Reading a nanobody interface on the bacterial S23 ribosomal protein

Target, the bacterial S23 ribosomal protein: MAGKDYRDLIVWQKAMQLTIDVYNLIRQLPLEEKYALSDQMRRSAISIPSNIAEGNARESKRDTNHFLHIAQGSRAELETQLELCLRIGYLSETQLKETLSLSDEVGRMLAGLIKSLKSNL

Starting binder, a nanobody (VHH) of 112 residues: EVQLVESGGGLVQAGGSLRLSCVASGIPLSDLAIAWYRQPPGNERDWVATIIPNTIFYADSVKGRFTVSRDNAKNTLYLQMNSLEPEDTATYYCWDEIHQIWGQGTLVTVSS

The site combined the target's N-terminal stretch, from Gly3 to Lys14, with a helical face running from Glu105 to Asn120 and with the helical residues Asn56 and Lys61. Nothing described here was made or tested in a laboratory, and both the structures and the effects on binding are predictions. Residues are numbered sequentially along each chain, not by an antibody scheme.

The starting nanobody used framework residues as well as its CDR loops. Its Tyr37, Trp95 and Trp102 gathered around the target's Asp8, and its Trp47 lay against the target's Ile10, Lys14 and Met109. CDR2 covered the helix from Glu105 to Lys115, CDR1 reached Asn120, and CDR3 spanned the N-terminal loop, Asn56, Lys61, Ser116 and Leu117. Each step mutated the binder and was compared with the baseline, the best design up to that point.

Step 1 combined Ile27→Leu, Leu32→Gln and Ile98→Glu, and computed binding went down. In the baseline, Ile27 and Leu32 of CDR1 only grazed the target's Asn120 and Ser116, while Ile98 of CDR3 rested against Ser116 and Leu117. The variant could not be placed reliably on the target, so its contacts were unknown. A carboxylate would be a poor partner for Leu117, but no single mutation could be blamed, and all three were dropped.

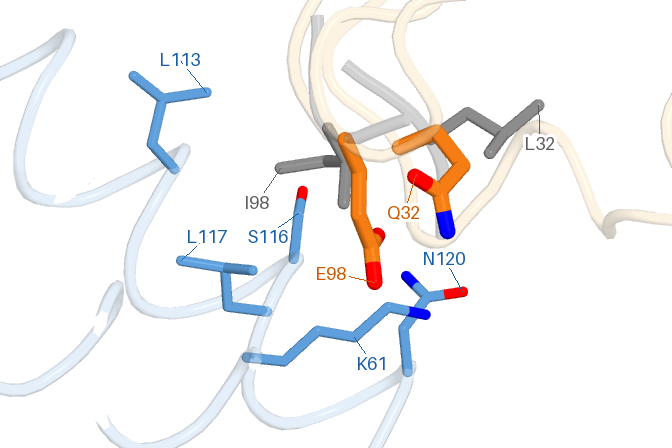
Ile98→Glu and Leu32→Gln overlaid on the earlier pose near the target's Ser116, Leu117 and Asn120, with old side chains gray, new ones orange and target residues blue. These views use one predicted model apiece and draw its polar contacts as dashes; the discussion ignores those that don't recur across predictions.

In step 2, Phe57→Tyr lowered the predicted affinity. This CDR2 ring had lain across the target's Glu105, Arg108 and Met109, where a sulfur-containing side chain and the carbon stems of two charged ones offered a nonpolar surface. Tyrosine added only a hydroxyl, yet no dependable binding mode emerged. The hydroxyl may have lacked room or a partner, and phenylalanine stayed.

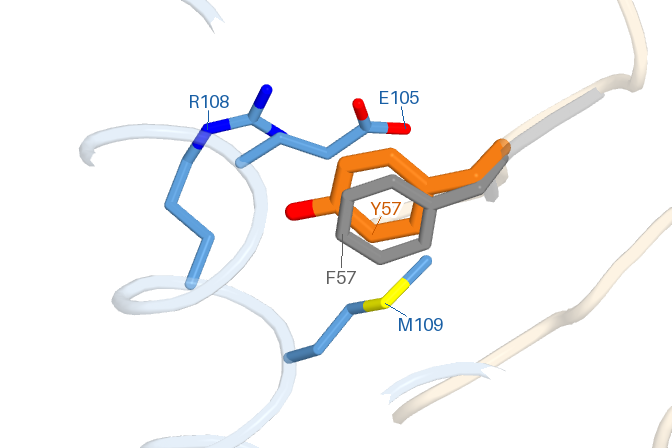
Phe57→Tyr overlaid on the earlier pose, with the target's Glu105, Arg108 and Met109.

Step 3, Asn54→Tyr, was predicted to be harmful. Asn54 sat in CDR2 and just brushed the target's Lys115, and the variant's position on the target was uncertain. So faint a contact did not explain the loss, although asparagine often supports tight turns and may have mattered to the loop's shape. The mutation was discarded.

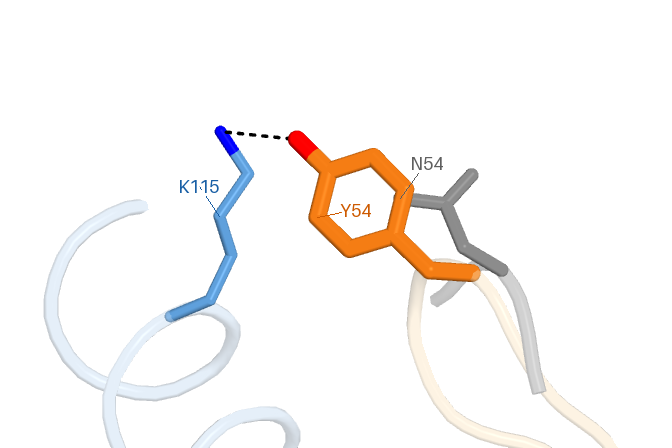
Asn54→Tyr beside the target's Lys115.

Step 4 introduced Ile27→His, Phe57→Met and Glu97→Phe together, and predicted affinity was lower. Ile27 had been at the fringe near the target's Asn120, Phe57 had covered Glu105, Arg108 and Met109, and Glu97 of CDR3 had made only glancing contact with Leu9, Ile10 and Leu113. No trustworthy complex was obtained. Giving up the flat ring at 57 and adding bulk at 97 were both plausible causes, and the starting design remained the baseline.

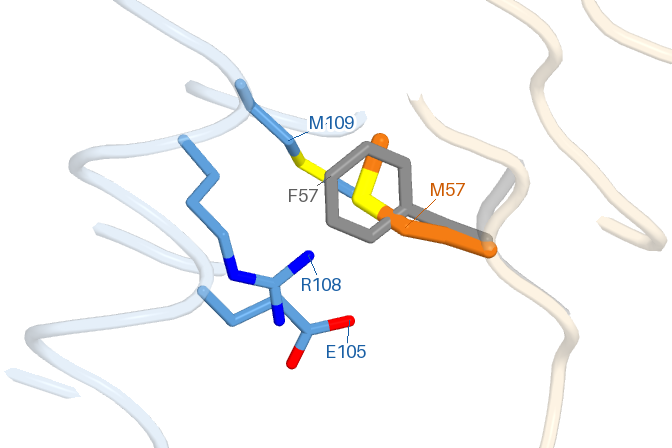
Phe57→Met overlaid on the earlier pose, with the target's Glu105, Arg108 and Met109.

Step 5 changed three neighbors in CDR3, Ile98→Val, His99→Asn and Gln100→Phe, and computed binding went up. Val98 kept the contacts with the target's Ser116 and Leu117 and added Asn120. Asn99 hydrogen-bonded to Lys61, as the histidine had. Gln100 had touched Lys4 and hydrogen-bonded to Asn56 and the backbone of Asp5, whereas Phe100 gave up those bonds and settled against Lys4, Leu9 and Asn56. The binder's Ala33 also gained a backbone hydrogen bond to Ser116.

Covering a leucine with an aromatic ring can be worth more than exposed hydrogen bonds, which compete with water. That was a plausible source of the gain, but the credit belonged to the three mutations jointly, and all entered the baseline.

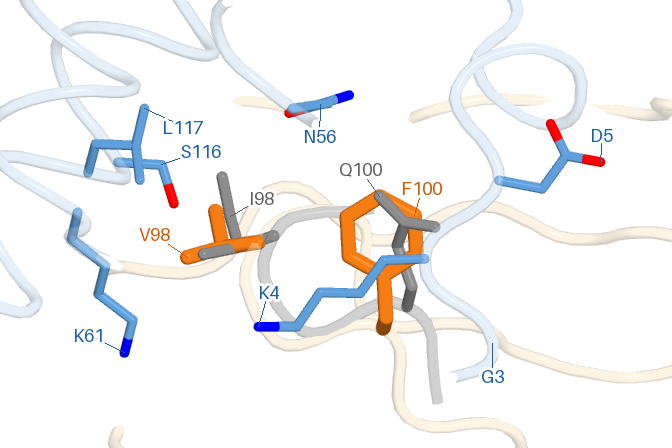
Gln100→Phe and Ile98→Val with the target's Lys4, Asp5, Asn56, Lys61, Ser116 and Leu117.

With Asp31→Leu in step 6, computed binding fell. In the baseline, this CDR1 residue touched the target's Ser119 and made a backbone hydrogen bond to Ser116. Leucine still touched Ser119, and the backbone bond moved to Asn120. A hydrophobic side chain probably had little to gain among these polar residues near the end of the helix, and aspartate was retained.

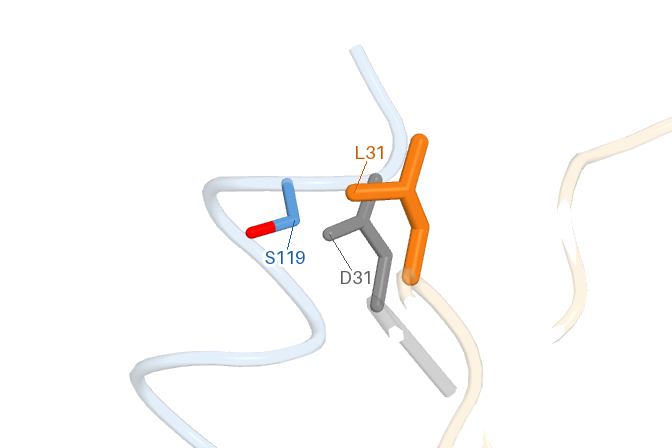
Asp31→Leu beside the target's Ser119.

Step 7, Glu97→Tyr, sent the predicted affinity far lower. Glu97 by then lay against the target's Leu9, and the tyrosine variant had no reliable placement. A hydrophobic neighbor might seem to invite a ring, but a bulky, rigid group probably did not fit here, a reading also compatible with the Phe97 variant of step 4. The baseline kept its glutamate.

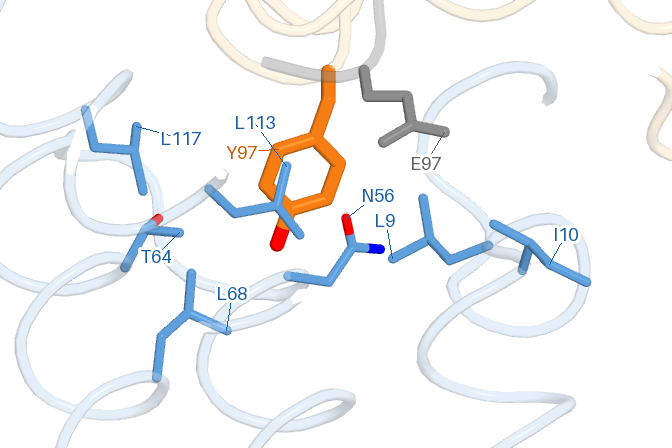
Glu97→Tyr among the target's Leu9, Ile10, Asn56, Leu113 and Leu117.

Pro53→Asp, in step 8, raised the predicted affinity. The CDR2 proline had simply leaned on the target's Lys115. Aspartate preserved that contact and added a salt bridge to the lysine's positively charged tip. The binder's Ala33 lost its backbone hydrogen bond to Ser116, but the charge pair apparently outweighed this, and Asp53 was carried forward.

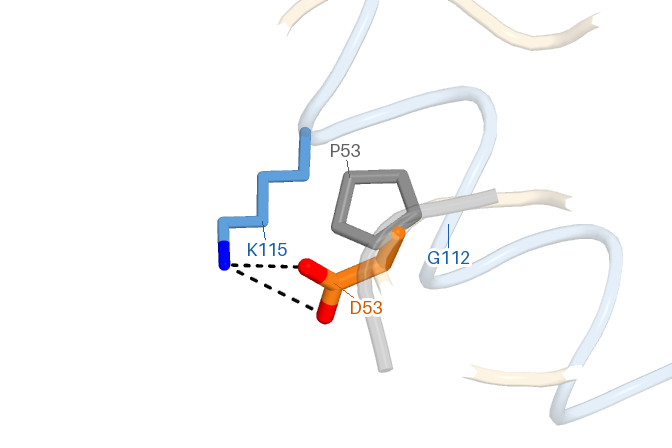
Pro53→Asp with the target's Gly112 and Lys115.

Step 9 tried Asn99→Tyr, and computed binding went down. Asparagine had hydrogen-bonded to the target's Lys61. Tyrosine turned instead to Asn120, lying against it and forming a hydrogen bond there. Since both histidine and asparagine had engaged Lys61, the result suggested that this link was worth more than its replacement. Asn99 stayed.

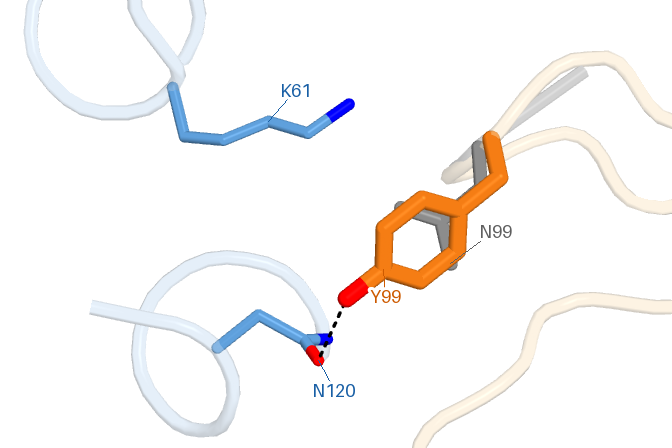
Asn99→Tyr with the target's Lys61 and Asn120.

In step 10, Ala33→Asp was predicted to be very harmful. The CDR1 alanine had made only light contact with the target's Leu113 and Ser116, and the variant could not be positioned with confidence. Aspartate probably forced a larger, charged group into a narrow space beside a leucine, where it would shed water without finding an opposite charge. It was not adopted.

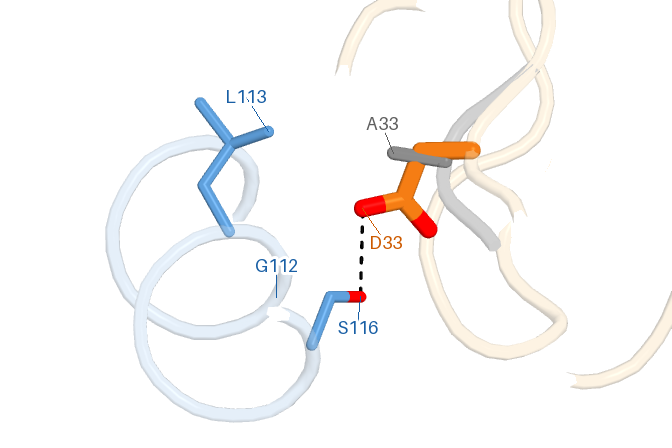
Ala33→Asp facing the target's Gly112, Leu113 and Ser116.

Step 11 made Ile52→Met, and predicted affinity was higher. Both side chains reached from CDR2 to the target's Met109, Gly112 and Leu113, so a change of partners did not account for the gain. Glycine leaves a shallow hollow on a helix, and the flexible, unbranched methionine may have filled it more snugly than isoleucine. Met52 joined the baseline.

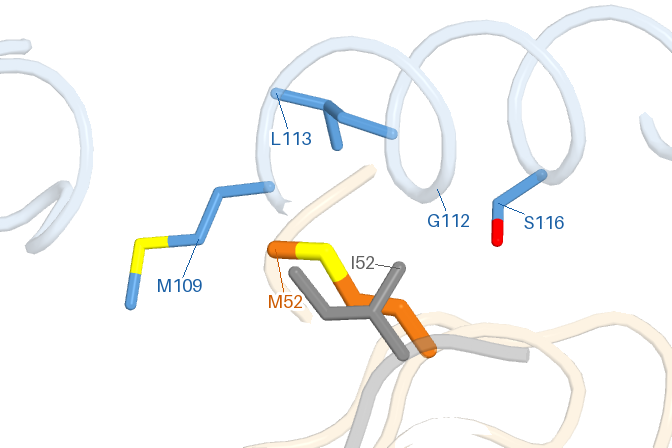
Ile52→Met against the target's Met109, Gly112, Leu113 and Ser116.

Computed binding dropped sharply with Phe57→Arg in step 12. The ring's contacts with the target's Glu105, Arg108 and Met109 gave way to an unresolved binding mode. Arginine could in principle have paired with Glu105, but it would also have brought positive charge next to Arg108 and removed the nonpolar cover from Met109. Phe57 was kept.

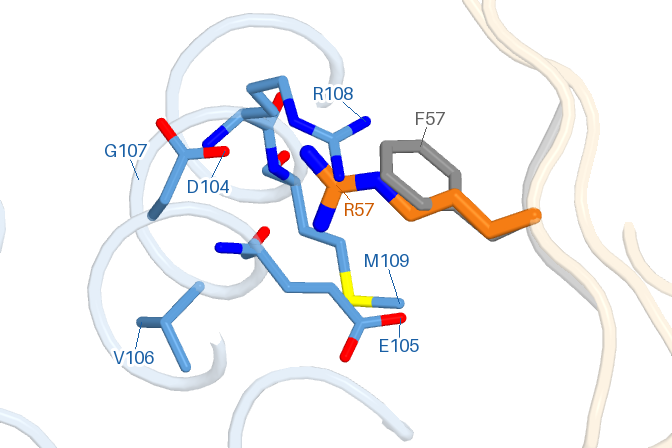
Phe57→Arg overlaid on the earlier pose, along the target's helix from Asp104 to Met109.

Step 13, Trp95→Lys, left predicted affinity much lower. The tryptophan at the base of CDR3 had lain against the target's Asp8 and Leu9. Lysine made a hydrogen bond to the backbone of Asp8 but no salt bridge with its side chain. Other binder residues lost contacts as well: Glu97 with Leu9, Val98 with Asn120 and Trp102 with Asp8. The broad indole ring seemed to have supported the surrounding interface, and it was retained.

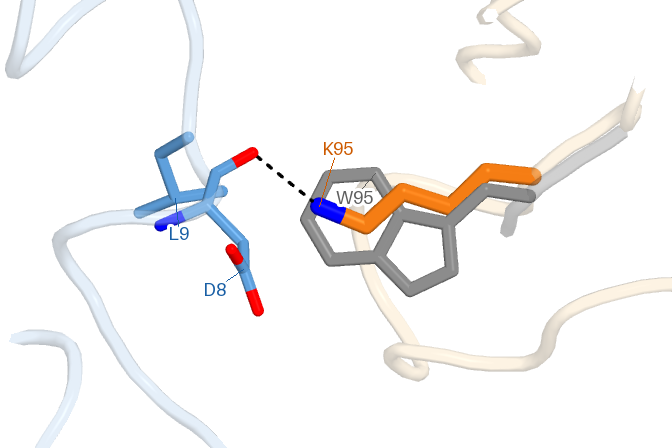
Trp95→Lys with the target's Asp8 and Leu9.

Step 14 reversed an earlier mutation with Val98→Ile, and computed binding was essentially unchanged. Either residue touched the target's Lys61, Ser116, Leu117 and Asn120, so the position appeared to accept both branched hydrophobic side chains. This hinted that the gain in step 5 had come mainly from positions 99 and 100. The baseline kept valine.

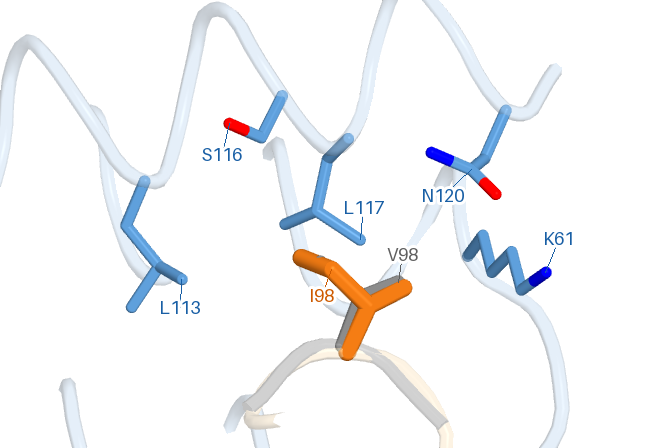
Val98→Ile among the target's Lys61, Leu113, Ser116, Leu117 and Asn120.

In step 15, Ile27→Gln was predicted to be harmless but brought no clear benefit. Isoleucine had only skimmed the target's Asn120, whereas glutamine formed a hydrogen bond with it. At the edge of an interface, such a bond probably just replaces one made with water. Ile27 remained.

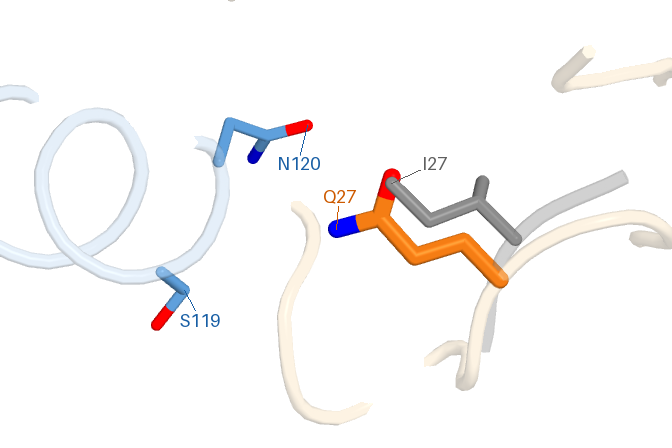
Ile27→Gln near the target's Ser119 and Asn120.

Step 16, Phe57→Ile, lowered computed binding. Isoleucine still touched the target's Glu105 and Met109 but no longer Arg108, which the binder's Thr55 picked up. The binder's Asp31 and Ala33 gained backbone hydrogen bonds to Ser116, but Tyr37 lost its bond to the backbone of Asp8, Trp95 lost contact with Asp8, and Trp47 with Met109. The nanobody seemed to have shifted on the site. Taken with the other replacements, this suggested that position 57 needed a flat, nonpolar ring, and phenylalanine stayed.

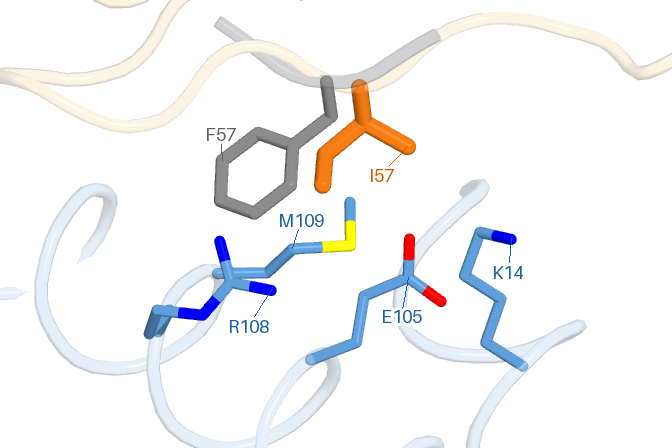
Phe57→Ile with the target's Lys14, Glu105, Arg108 and Met109.

Phe100→Thr, in step 17, was predicted to be strongly harmful. The ring had spanned the target's Lys4, Asp5, Leu9 and Asn56, while threonine reached only Asp5. It was apparently too short to bridge the N-terminal loop and Asn56, which even the original glutamine had done. Phe100 was preserved.

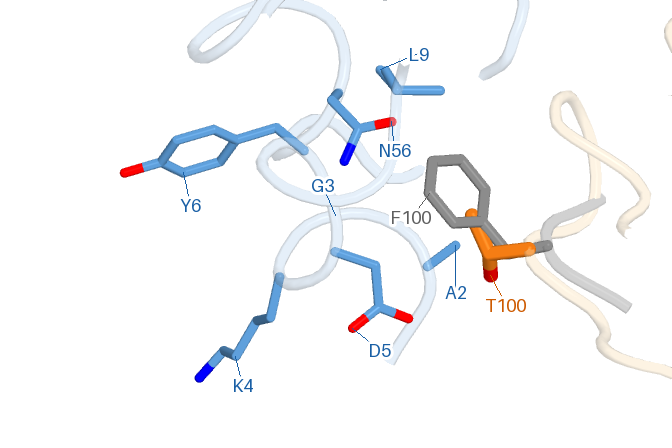
Phe100→Thr with the target's Lys4, Asp5, Tyr6, Leu9 and Asn56.

Step 18 made Asp31→Asn, and predicted affinity was about the same. Both residues touched the target's Ser119 and made a backbone hydrogen bond to Asn120. Set beside the leucine result, this suggested that a small polar side chain suited the position and that its charge mattered little. The baseline was unchanged.

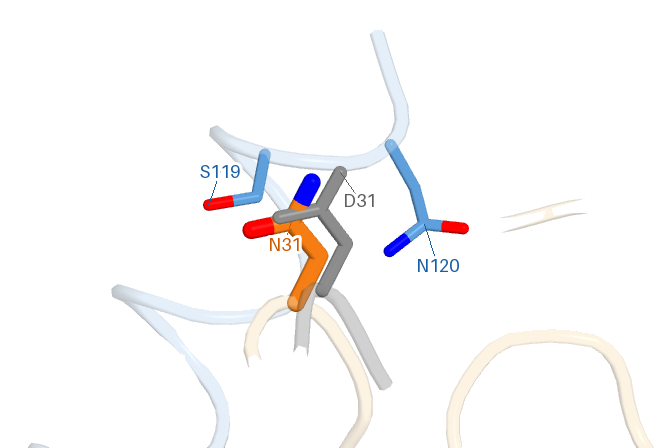
Asp31→Asn with the target's Ser119 and Asn120.

The best design was therefore the one reached in step 11, carrying Ile52→Met, Pro53→Asp, Ile98→Val, His99→Asn and Gln100→Phe. Its predicted affinity was far higher than that of the starting nanobody, although the modelled interface was only moderately certain.

Final binder: EVQLVESGGGLVQAGGSLRLSCVASGIPLSDLAIAWYRQPPGNERDWVATIMDNTIFYADSVKGRFTVSRDNAKNTLYLQMNSLEPEDTATYYCWDEVNFIWGQGTLVTVSS

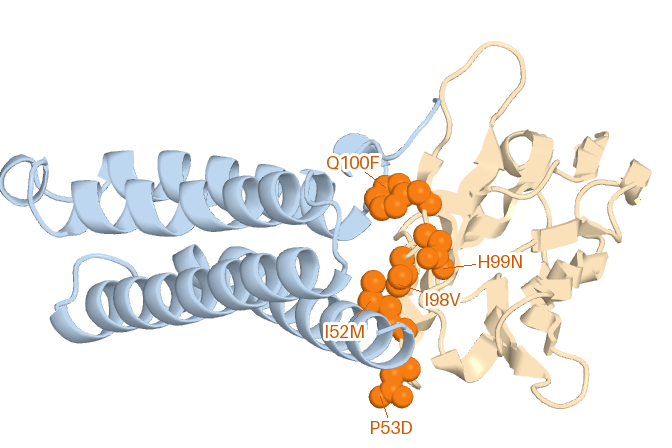
The whole final complex, with the target pale blue, the binder pale orange and the side chains that differ from the start as orange spheres.

For this target, the predictions favored aromatic rings at the main anchors: the binder's Phe57 over the target's Glu105, Arg108 and Met109, Trp95 against Asp8 and Leu9, and Phe100 between the N-terminal loop and Asn56. They favored methionine at 52 over Met109, Gly112 and Leu113, valine or isoleucine at 98 beside Leu117, an acid at 53 to pair with Lys115, and a compact hydrogen-bonding residue at 99 for Lys61. Framework residues Tyr37, Trp47 and Trp102 also contributed contacts but were never varied.

The predictions disfavored replacing Phe57 even with tyrosine, trading Trp95 for lysine, shortening Phe100 to threonine, putting an acid at 33 and placing tyrosine at 54, 97 or 99. At the rim, they favored keeping position 31 small and polar, while an extra hydrogen bond from position 27 added nothing clear to computed binding.